# Designing a minibinder against a CheY-like receiver domain

The target is a CheY chemotaxis protein or CheY-like receiver (REC) domain from Alphaproteobacteria.

Target sequence: MSGLPGCRVLLVEDESLVAMMAEDMLLDLGCEVVVAMRLEQALAQARTQPFDLAVLDVNLGEARSYPVADLLRQTGVPFLFATGYGRRGVDPAYQAAPVMQKPYRMAELEALLAGLLADGATDPATTAGRTACRCREPDDGASRFRADPAP

Starting binder: SFEYRYPSFFEAIKEYLKEAVENEEDEEEIKEKMLRRARRIYKRFSKENPGDAEELYKYIAQYILKKLKELLQ

The predicted pose of the binder on its target:
Amino acid sequence: MSGLPGCRVLLVEDESLVAMMAEDMLLDLGCEVVVAMRLEQALAQARTQPFDLAVLDVNLGEARSYPVADLLRQTGVPFLFATGYGRRGVDPAYQAAPVMQKPYRMAELEALLAGLLADGATDPATTAGRTACRCREPDDGASRFRADPAP
Amino acid sequence: SFEYRYPSFFEAIKEYLKEAVENEEDEEEIKEKMLRRARRIYKRFSKENPGDAEELYKYIAQYILKKLKELLQ
């Protein structure tokens, strides 16, 4: 039902022991986890690796994780926020994202992440029926050889 | 104390223990899972912070045992 086993999760949390605890919970749920403890590290990971989900602490010391949320939204990766202040700690511009109140609870993480994963799988844009399959050999029956441009 | 140095972490431990007790998990199973988690955390933390790791691990283990007894009382 949850679909979480095998998922690759970006965990953004700046306190090392809290991050290790949350990572352990995600590992117990069967996820693969990449931990980023600072904003720039999180951005670099999100740009260079594929993720199925993300868990974003709102506060990262003096920085906020919203730039990570923006990048994940642009790349279609669902995410949730974690905050010590519940929803009040999240900028209203991000009201659509689920919010959990810290401390992390394994049952709540599982429920919220599973919900995000299910919603992402039914994204209406991906069900628009666009078959972008260009598997056909472009011109087996027609010789249109030209010198390709340099790569 | 370590609890003042890492308040969010110990709050997470406390919340996990409360949830496990509320779900009527067996006391020995709760203890075993949390001590195993503490050992994994110790292993990783000691690579980055070798000066504090063993003292922190002992503190976490004692905290788990004490808090669990309080919750079951």

All structures and effects described here come from computation, and none was measured in an experiment.

## Helix 3 and the face of helix 1

What does A61K, in the binder's third helix, do to the starting design? Predicted affinity rises. Neither alanine nor lysine holds a steady contact with the target. A hydrogen bond appears elsewhere, between binder E48 and target S16, so any benefit is probably indirect. This variant becomes the reference, the best design so far, on which further mutations are made.

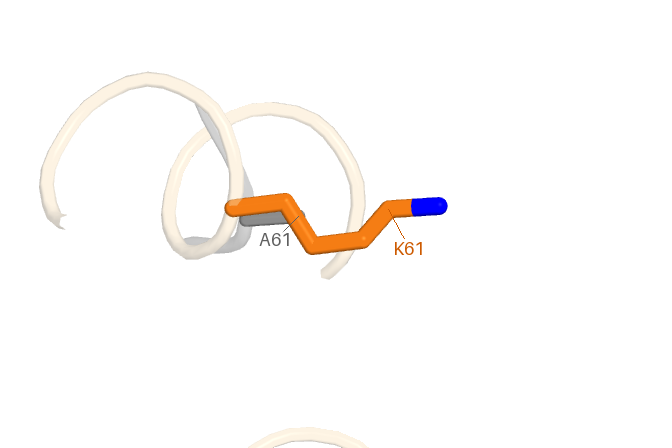
A61K, with the old side chain in gray and the new in orange; target residues, blue in these close-ups, are too distant to appear. Here and below, any dashes link polar atoms that lie close in one sampled model; a bond that most other predictions lack is treated as absent in the text.

What about A12F/E24R, in helix 1 and the loop after it? The variant is predicted to bind far more tightly. Binder A12 only grazes target M21 and P103, whereas phenylalanine nestles among V18, M21, A22, M25, P103 and Y104. Binder Y16 also gains contact with target M25, while position 24 stays clear of the target. Filling a hydrophobic hollow is the likely explanation, although A12F is not tested alone. Both mutations enter the reference.

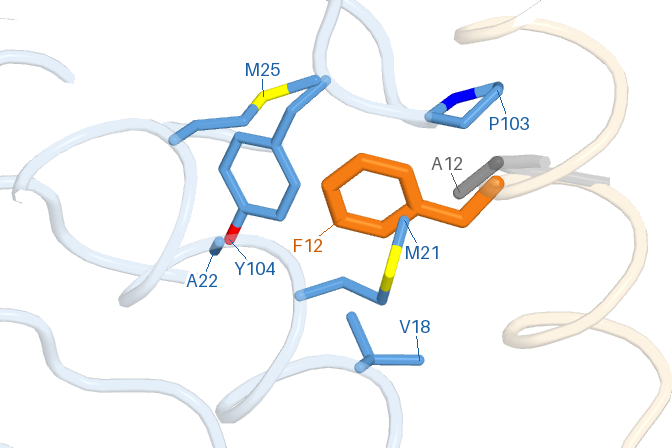
A12F among target V18, M21, A22, M25, P103 and Y104.

How does Y16W/K33M, spanning helices 1 and 2, fare? Predicted affinity falls sharply. Tryptophan keeps the tyrosine's contact with target M25 and adds M21, but binder F12 loses touch with target A22. Methionine, being uncharged, gives up the salt bridge from binder K33 to target D28. Crowding by the larger ring, the lost charge pair, or both could be responsible, and the pair is dropped.

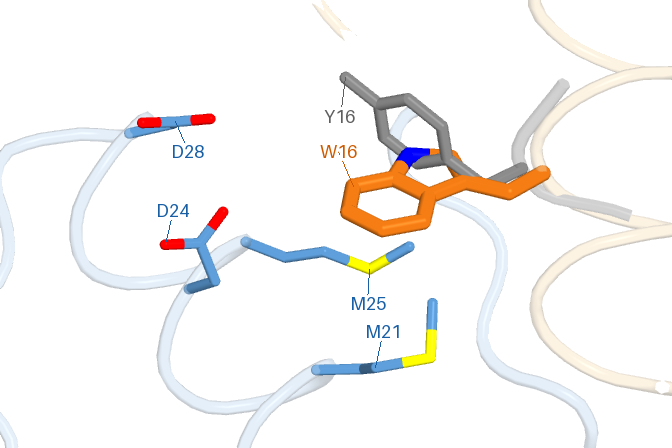
Y16W with target M21, D24, M25 and D28.

## Around target L17 and R105

What follows from Y6T/L56Y, in the binder's opening loop and helix 3? It is predicted to destabilize the complex severely. In the reference, binder Y6 and L56 both lie against target L17; the variant cannot be placed reliably on the target, so its contacts are unknown. Shrinking one side chain and enlarging the other may spoil the fit around that leucine. Neither mutation is kept.

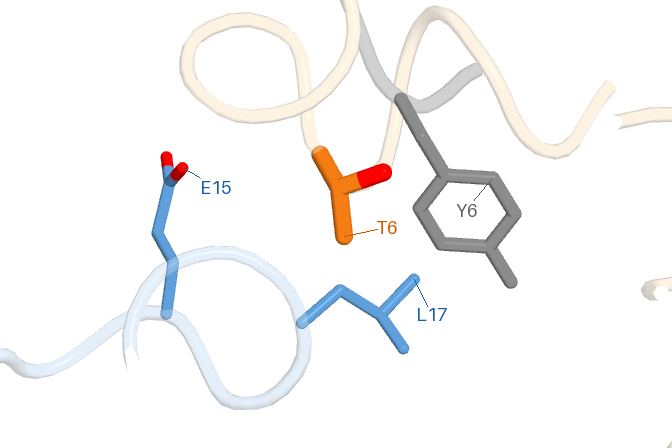
Y6T near target E15 and L17.

And E48V, in helix 2? This mutation is predicted to be advantageous. By now the glutamate only brushes target S16, while valine rests against R146 and A147 near the target's C terminus. Trading a poorly engaged charge for a nonpolar surface may help, though a contact with what is probably a flexible tail deserves caution. V48 joins the reference.

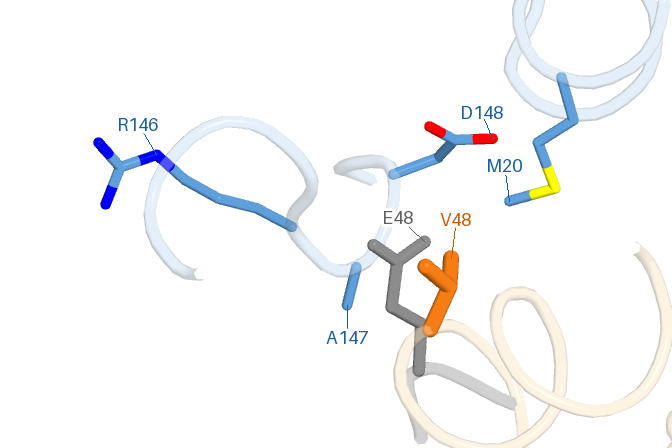
E48V with target M20, R146, A147 and D148, the old binder overlaid on the new pose.

What happens with E55G/I64V, both in helix 3? Predicted affinity rises. Neither position has a lasting contact with the target before or after, so the contacts do not explain the gain. Both mutations are carried forward.

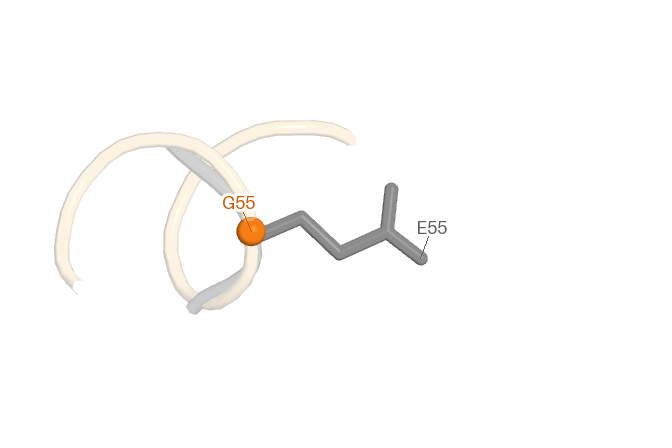
E55G, with no target residue near enough to draw.

Does E32R/S46A, in helix 2, change anything? It is predicted to be tolerated, with about the same affinity. Both positions stay away from the target. Binder R5 picks up target P151, and binder R37 lies against target M21 and hydrogen-bonds to its backbone, but these additions bring no net benefit. The reference stands.

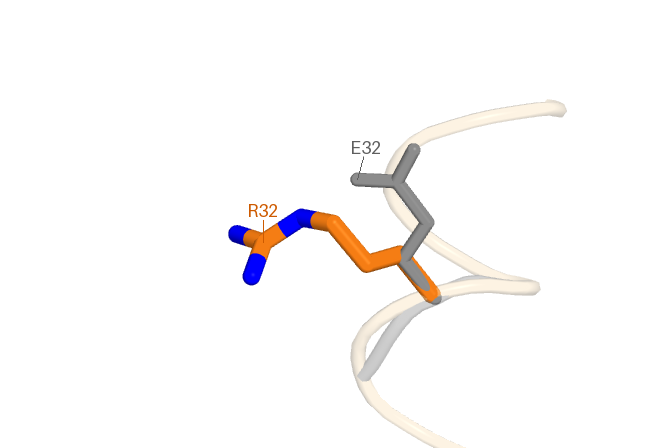
E32R, the old binder overlaid on the new pose, with no target residue in range.

What of the binder mutations E15V/L56M, in helices 1 and 3? The variant is predicted to bind much more weakly. Valine still touches target P103 and R105 but cannot replace the glutamate's salt bridge to R105. Methionine only skims target L17, where leucine sits firmly. Either loss could matter, and new contacts from binder R37 to target M21 and D24 do not compensate. The pair is set aside.

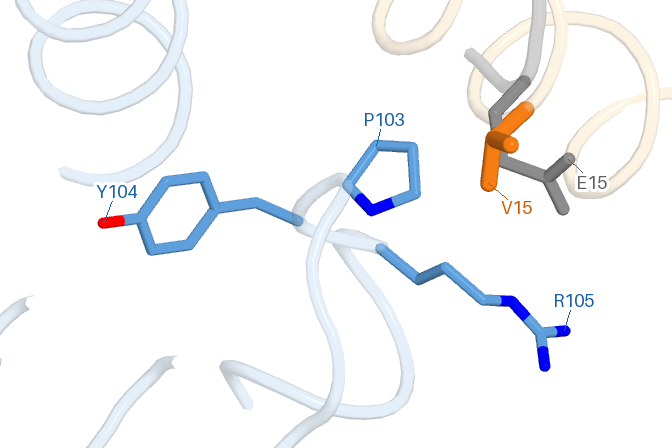
E15V beside target P103, Y104 and R105.

## The rim and outlying positions

How does the binder take N23E/Y42K, in helices 1 and 2? Predicted affinity is essentially unchanged. Neither site engages the target with its old or new side chain. Binder R44 gains a hydrogen bond to the backbone of target M20, without evident benefit, and the reference stays as it is.

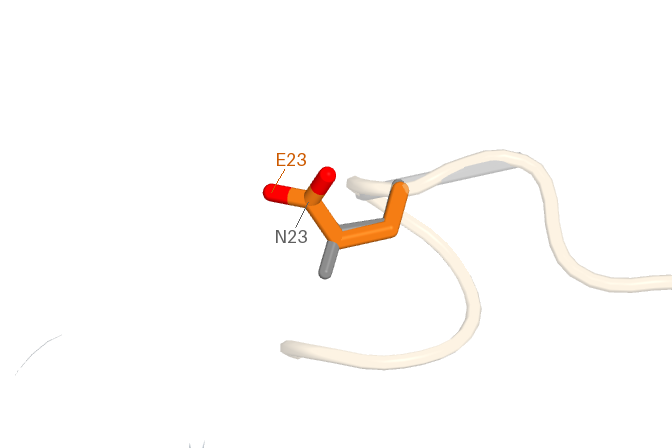
N23E, the old binder overlaid on the new pose, with no target residue nearby.

What about E11A/D26S, in helix 1 and the following loop? The pair is predicted to be tolerated, but brings no gain and is not adopted. Binder E11 leans on target P103, which alanine scarcely reaches, and position 26 makes no steady contact either way. The E11 contact therefore seems dispensable, perhaps because binder F12 and E15 also cover that proline.

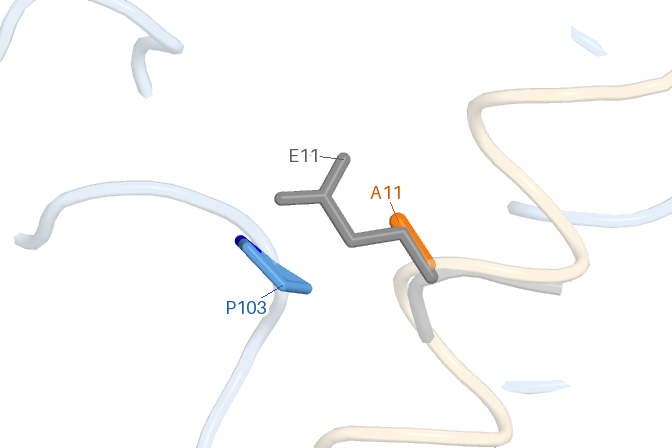
E11A next to target P103.

What does N23E do by itself? Predicted affinity holds level. Neither asparagine nor glutamate at this binder position engages the target, so the added charge presumably has little to act on. The reference is retained.

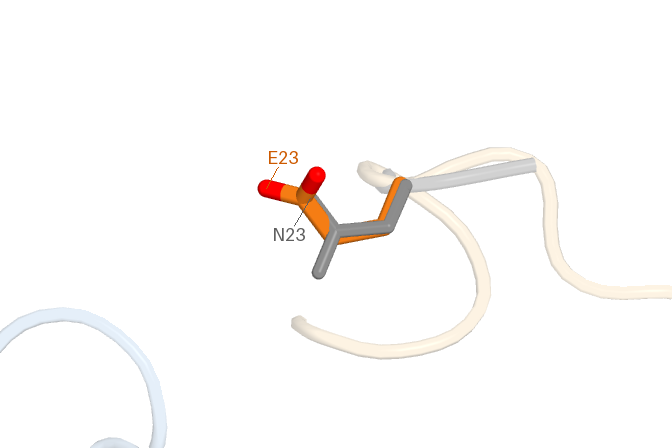
N23E, with no target residue close enough to show.

And Y42K by itself? Predicted affinity falls. Position 42 has no steady target contact, yet binder S8 loses its hydrogen bond to target E15, and binder F45 parts from target M20. The tyrosine may support the binder's own fold, but that reading is tentative, since the same mutation appears neutral alongside N23E. Y42 stays.

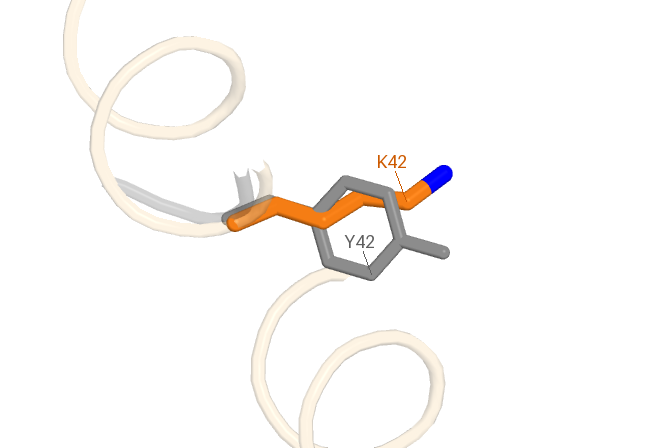
Y42K, with no target residue within range.

Where does N23E/G51D, in helices 1 and 3, leave the design? The variant is predicted to bind about as tightly as the reference, and does not replace it. Both new carboxylates remain off the interface, like the residues they replace. Binder Y16 gains contact with target M21, to no apparent effect.

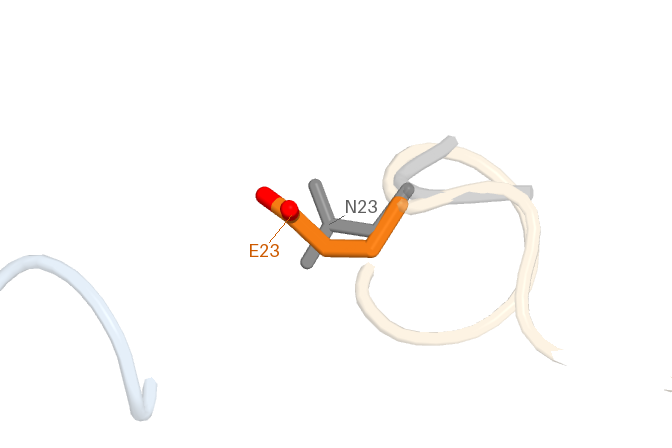
N23E, the old binder overlaid on the new pose, with no target residue drawn.

Does E32R matter on its own? It is predicted to be neutral, as it is with S46A. Neither glutamate nor arginine engages the target from here, which probably explains why even a charge reversal passes unnoticed. It is not kept.

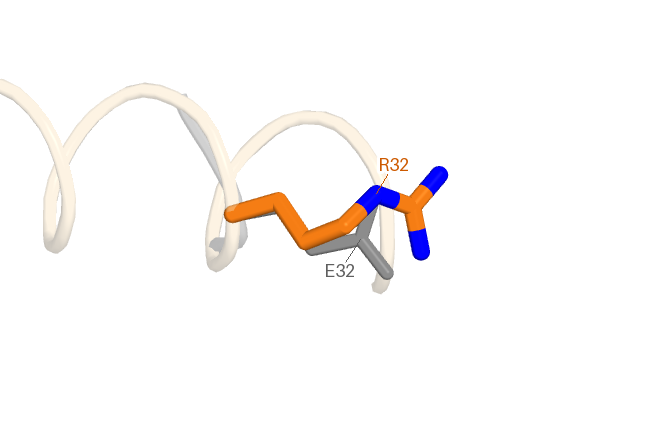
E32R, with no target residue in its vicinity.

What comes of L65V, in helix 3? Predicted affinity stays about the same, and so the reference is unchanged. Both side chains lie away from the target. Binder R37 again settles against target M21, a contact that comes and goes without tracking the outcome.

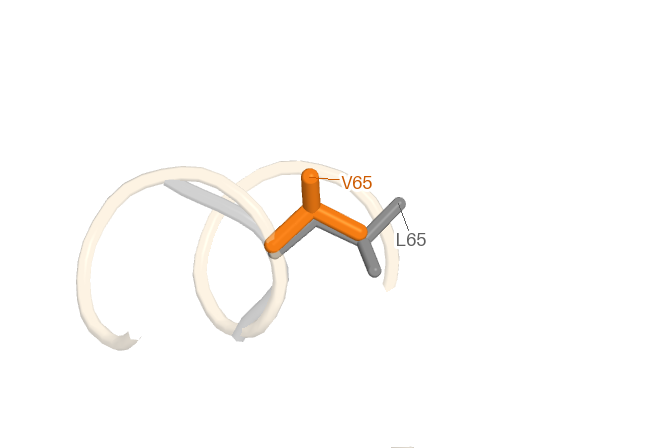
L65V, the old binder overlaid on the new pose, with no target residue close by.

## The methionine patch and its charged borders

What is the effect of R44L, in helix 2? It is predicted to be highly damaging. Arginine does two jobs here, lying along target M20 and forming a salt bridge with target E23. Leucine keeps M20 and reaches target F145, but cannot pair with the acid. Binder I41 and F45 also lose their contacts with target M21 and M20, respectively, despite gains by binder R37 and R40. The salt bridge may thus help seat the whole helix, and R44 is retained.

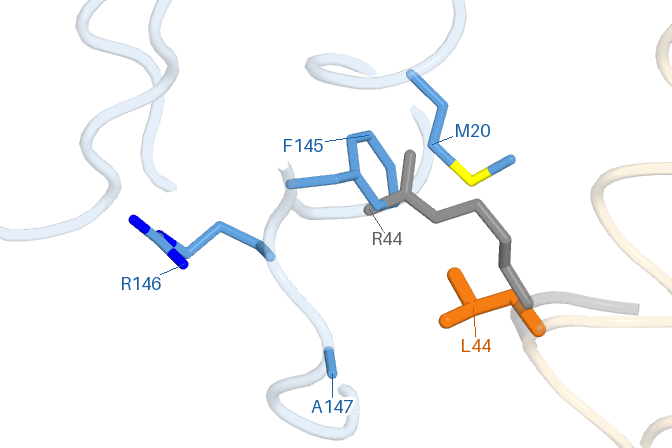
R44L with target M20, F145, R146 and A147, the old binder overlaid on the new pose.

How does F9M, in helix 1, compare? Predicted affinity falls steeply. Binder F9 spans target L17 and M21, and with methionine no dependable binding arrangement emerges. Both residues are hydrophobic, so the site probably needs the breadth and rigidity of the ring. F9 stays.

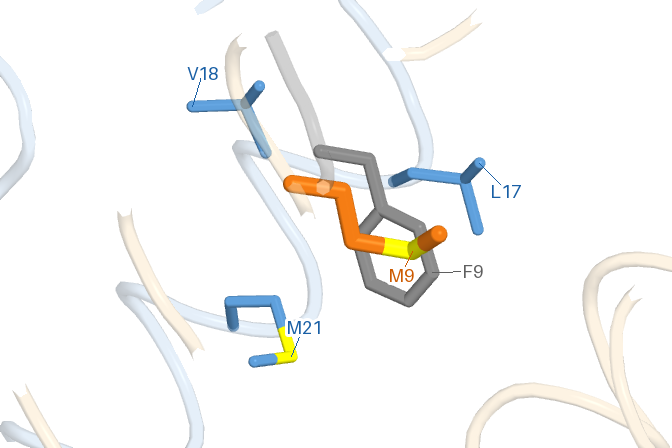
F9M near target L17, V18 and M21.

What about K33E, in helix 2? It is predicted to destabilize the complex. In this reference the lysine only just reaches target D28, and glutamate makes no steady contact. Binder R37 and R40 gain salt bridges to target D24 and D28, but binder S8, F12 and E15 lose contacts with target E15, A22 and R105, respectively. A positive charge may suit this acidic neighborhood, which would also fit the Y16W/K33M result. The lysine is kept.

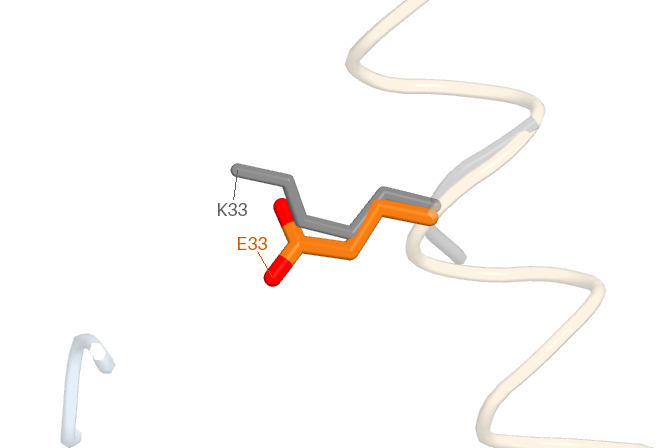
K33E, the old binder overlaid on the new pose, with no target residue near enough to appear.

And E19Q, in helix 1? The variant is predicted to bind more weakly. Binder E19 lies against target R105 and M106 and hydrogen-bonds to the backbone of M106 and A107. Glutamine keeps only the R105 contact, and binder E22 loses its salt bridge to that arginine. M106 and A107 begin a helix, where exposed backbone NH groups likely suit a carboxylate better than a neutral amide. E19 remains.

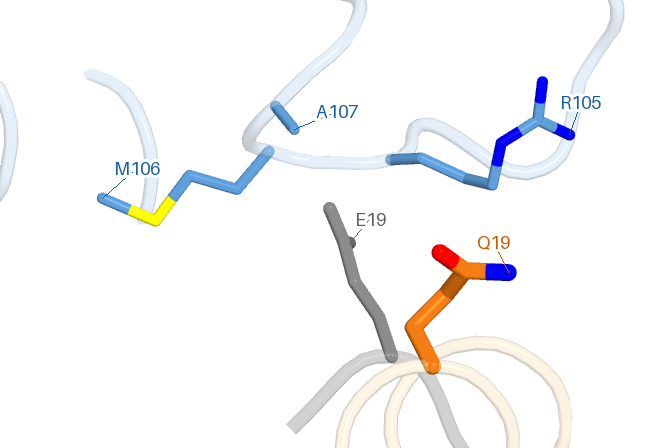
E19Q with target R105, M106 and A107.

## What this target wants

The best design carries A12F/E24R/E48V/E55G/A61K/I64V. It is predicted to bind far more tightly than the starting binder, with a confidently modelled interface. The V48 contact with the target's tail does not persist in this model.

Final binder: SFEYRYPSFFEFIKEYLKEAVENREDEEEIKEKMLRRARRIYKRFSKVNPGDAEGLYKYIKQYVLKKLKELLQ

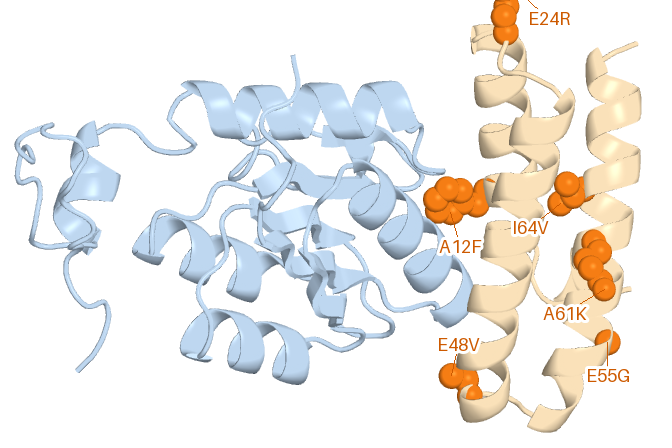
The final complex, with the target in pale blue, the binder in pale orange and side chains that differ from the start as orange spheres.

The predictions favor a well-fitted hydrophobic center over target L17, M20 and M21. Binder F9 supplies a ring that methionine cannot replace, with Y6, I13, M34, I41, F45 and L56 completing the cover. They also favor phenylalanine at binder position 12, filling the hollow between the target's V18–M25 stretch and P103/Y104.

Around that center, they favor complementary charges. Binder R37, R40 and R44 meet target D28, D24 and E23, respectively, with K33 nearby. On the other side, binder E15 and E22 pair with target R105, and E19 binds the backbone of M106 and A107.

The changes to avoid, by these predictions, are neutralizing binder R44 or E19, making position 33 acidic, and giving up the ring at position 9. Replacing Y6, E15, Y16 or L56 looks risky too, though each is tested only in a pair. Binder positions 11, 23, 26, 32, 46, 51 and 65 accept the substitutions tried, but the mixed results for Y42K suggest that lying outside the interface does not always make a residue free to change.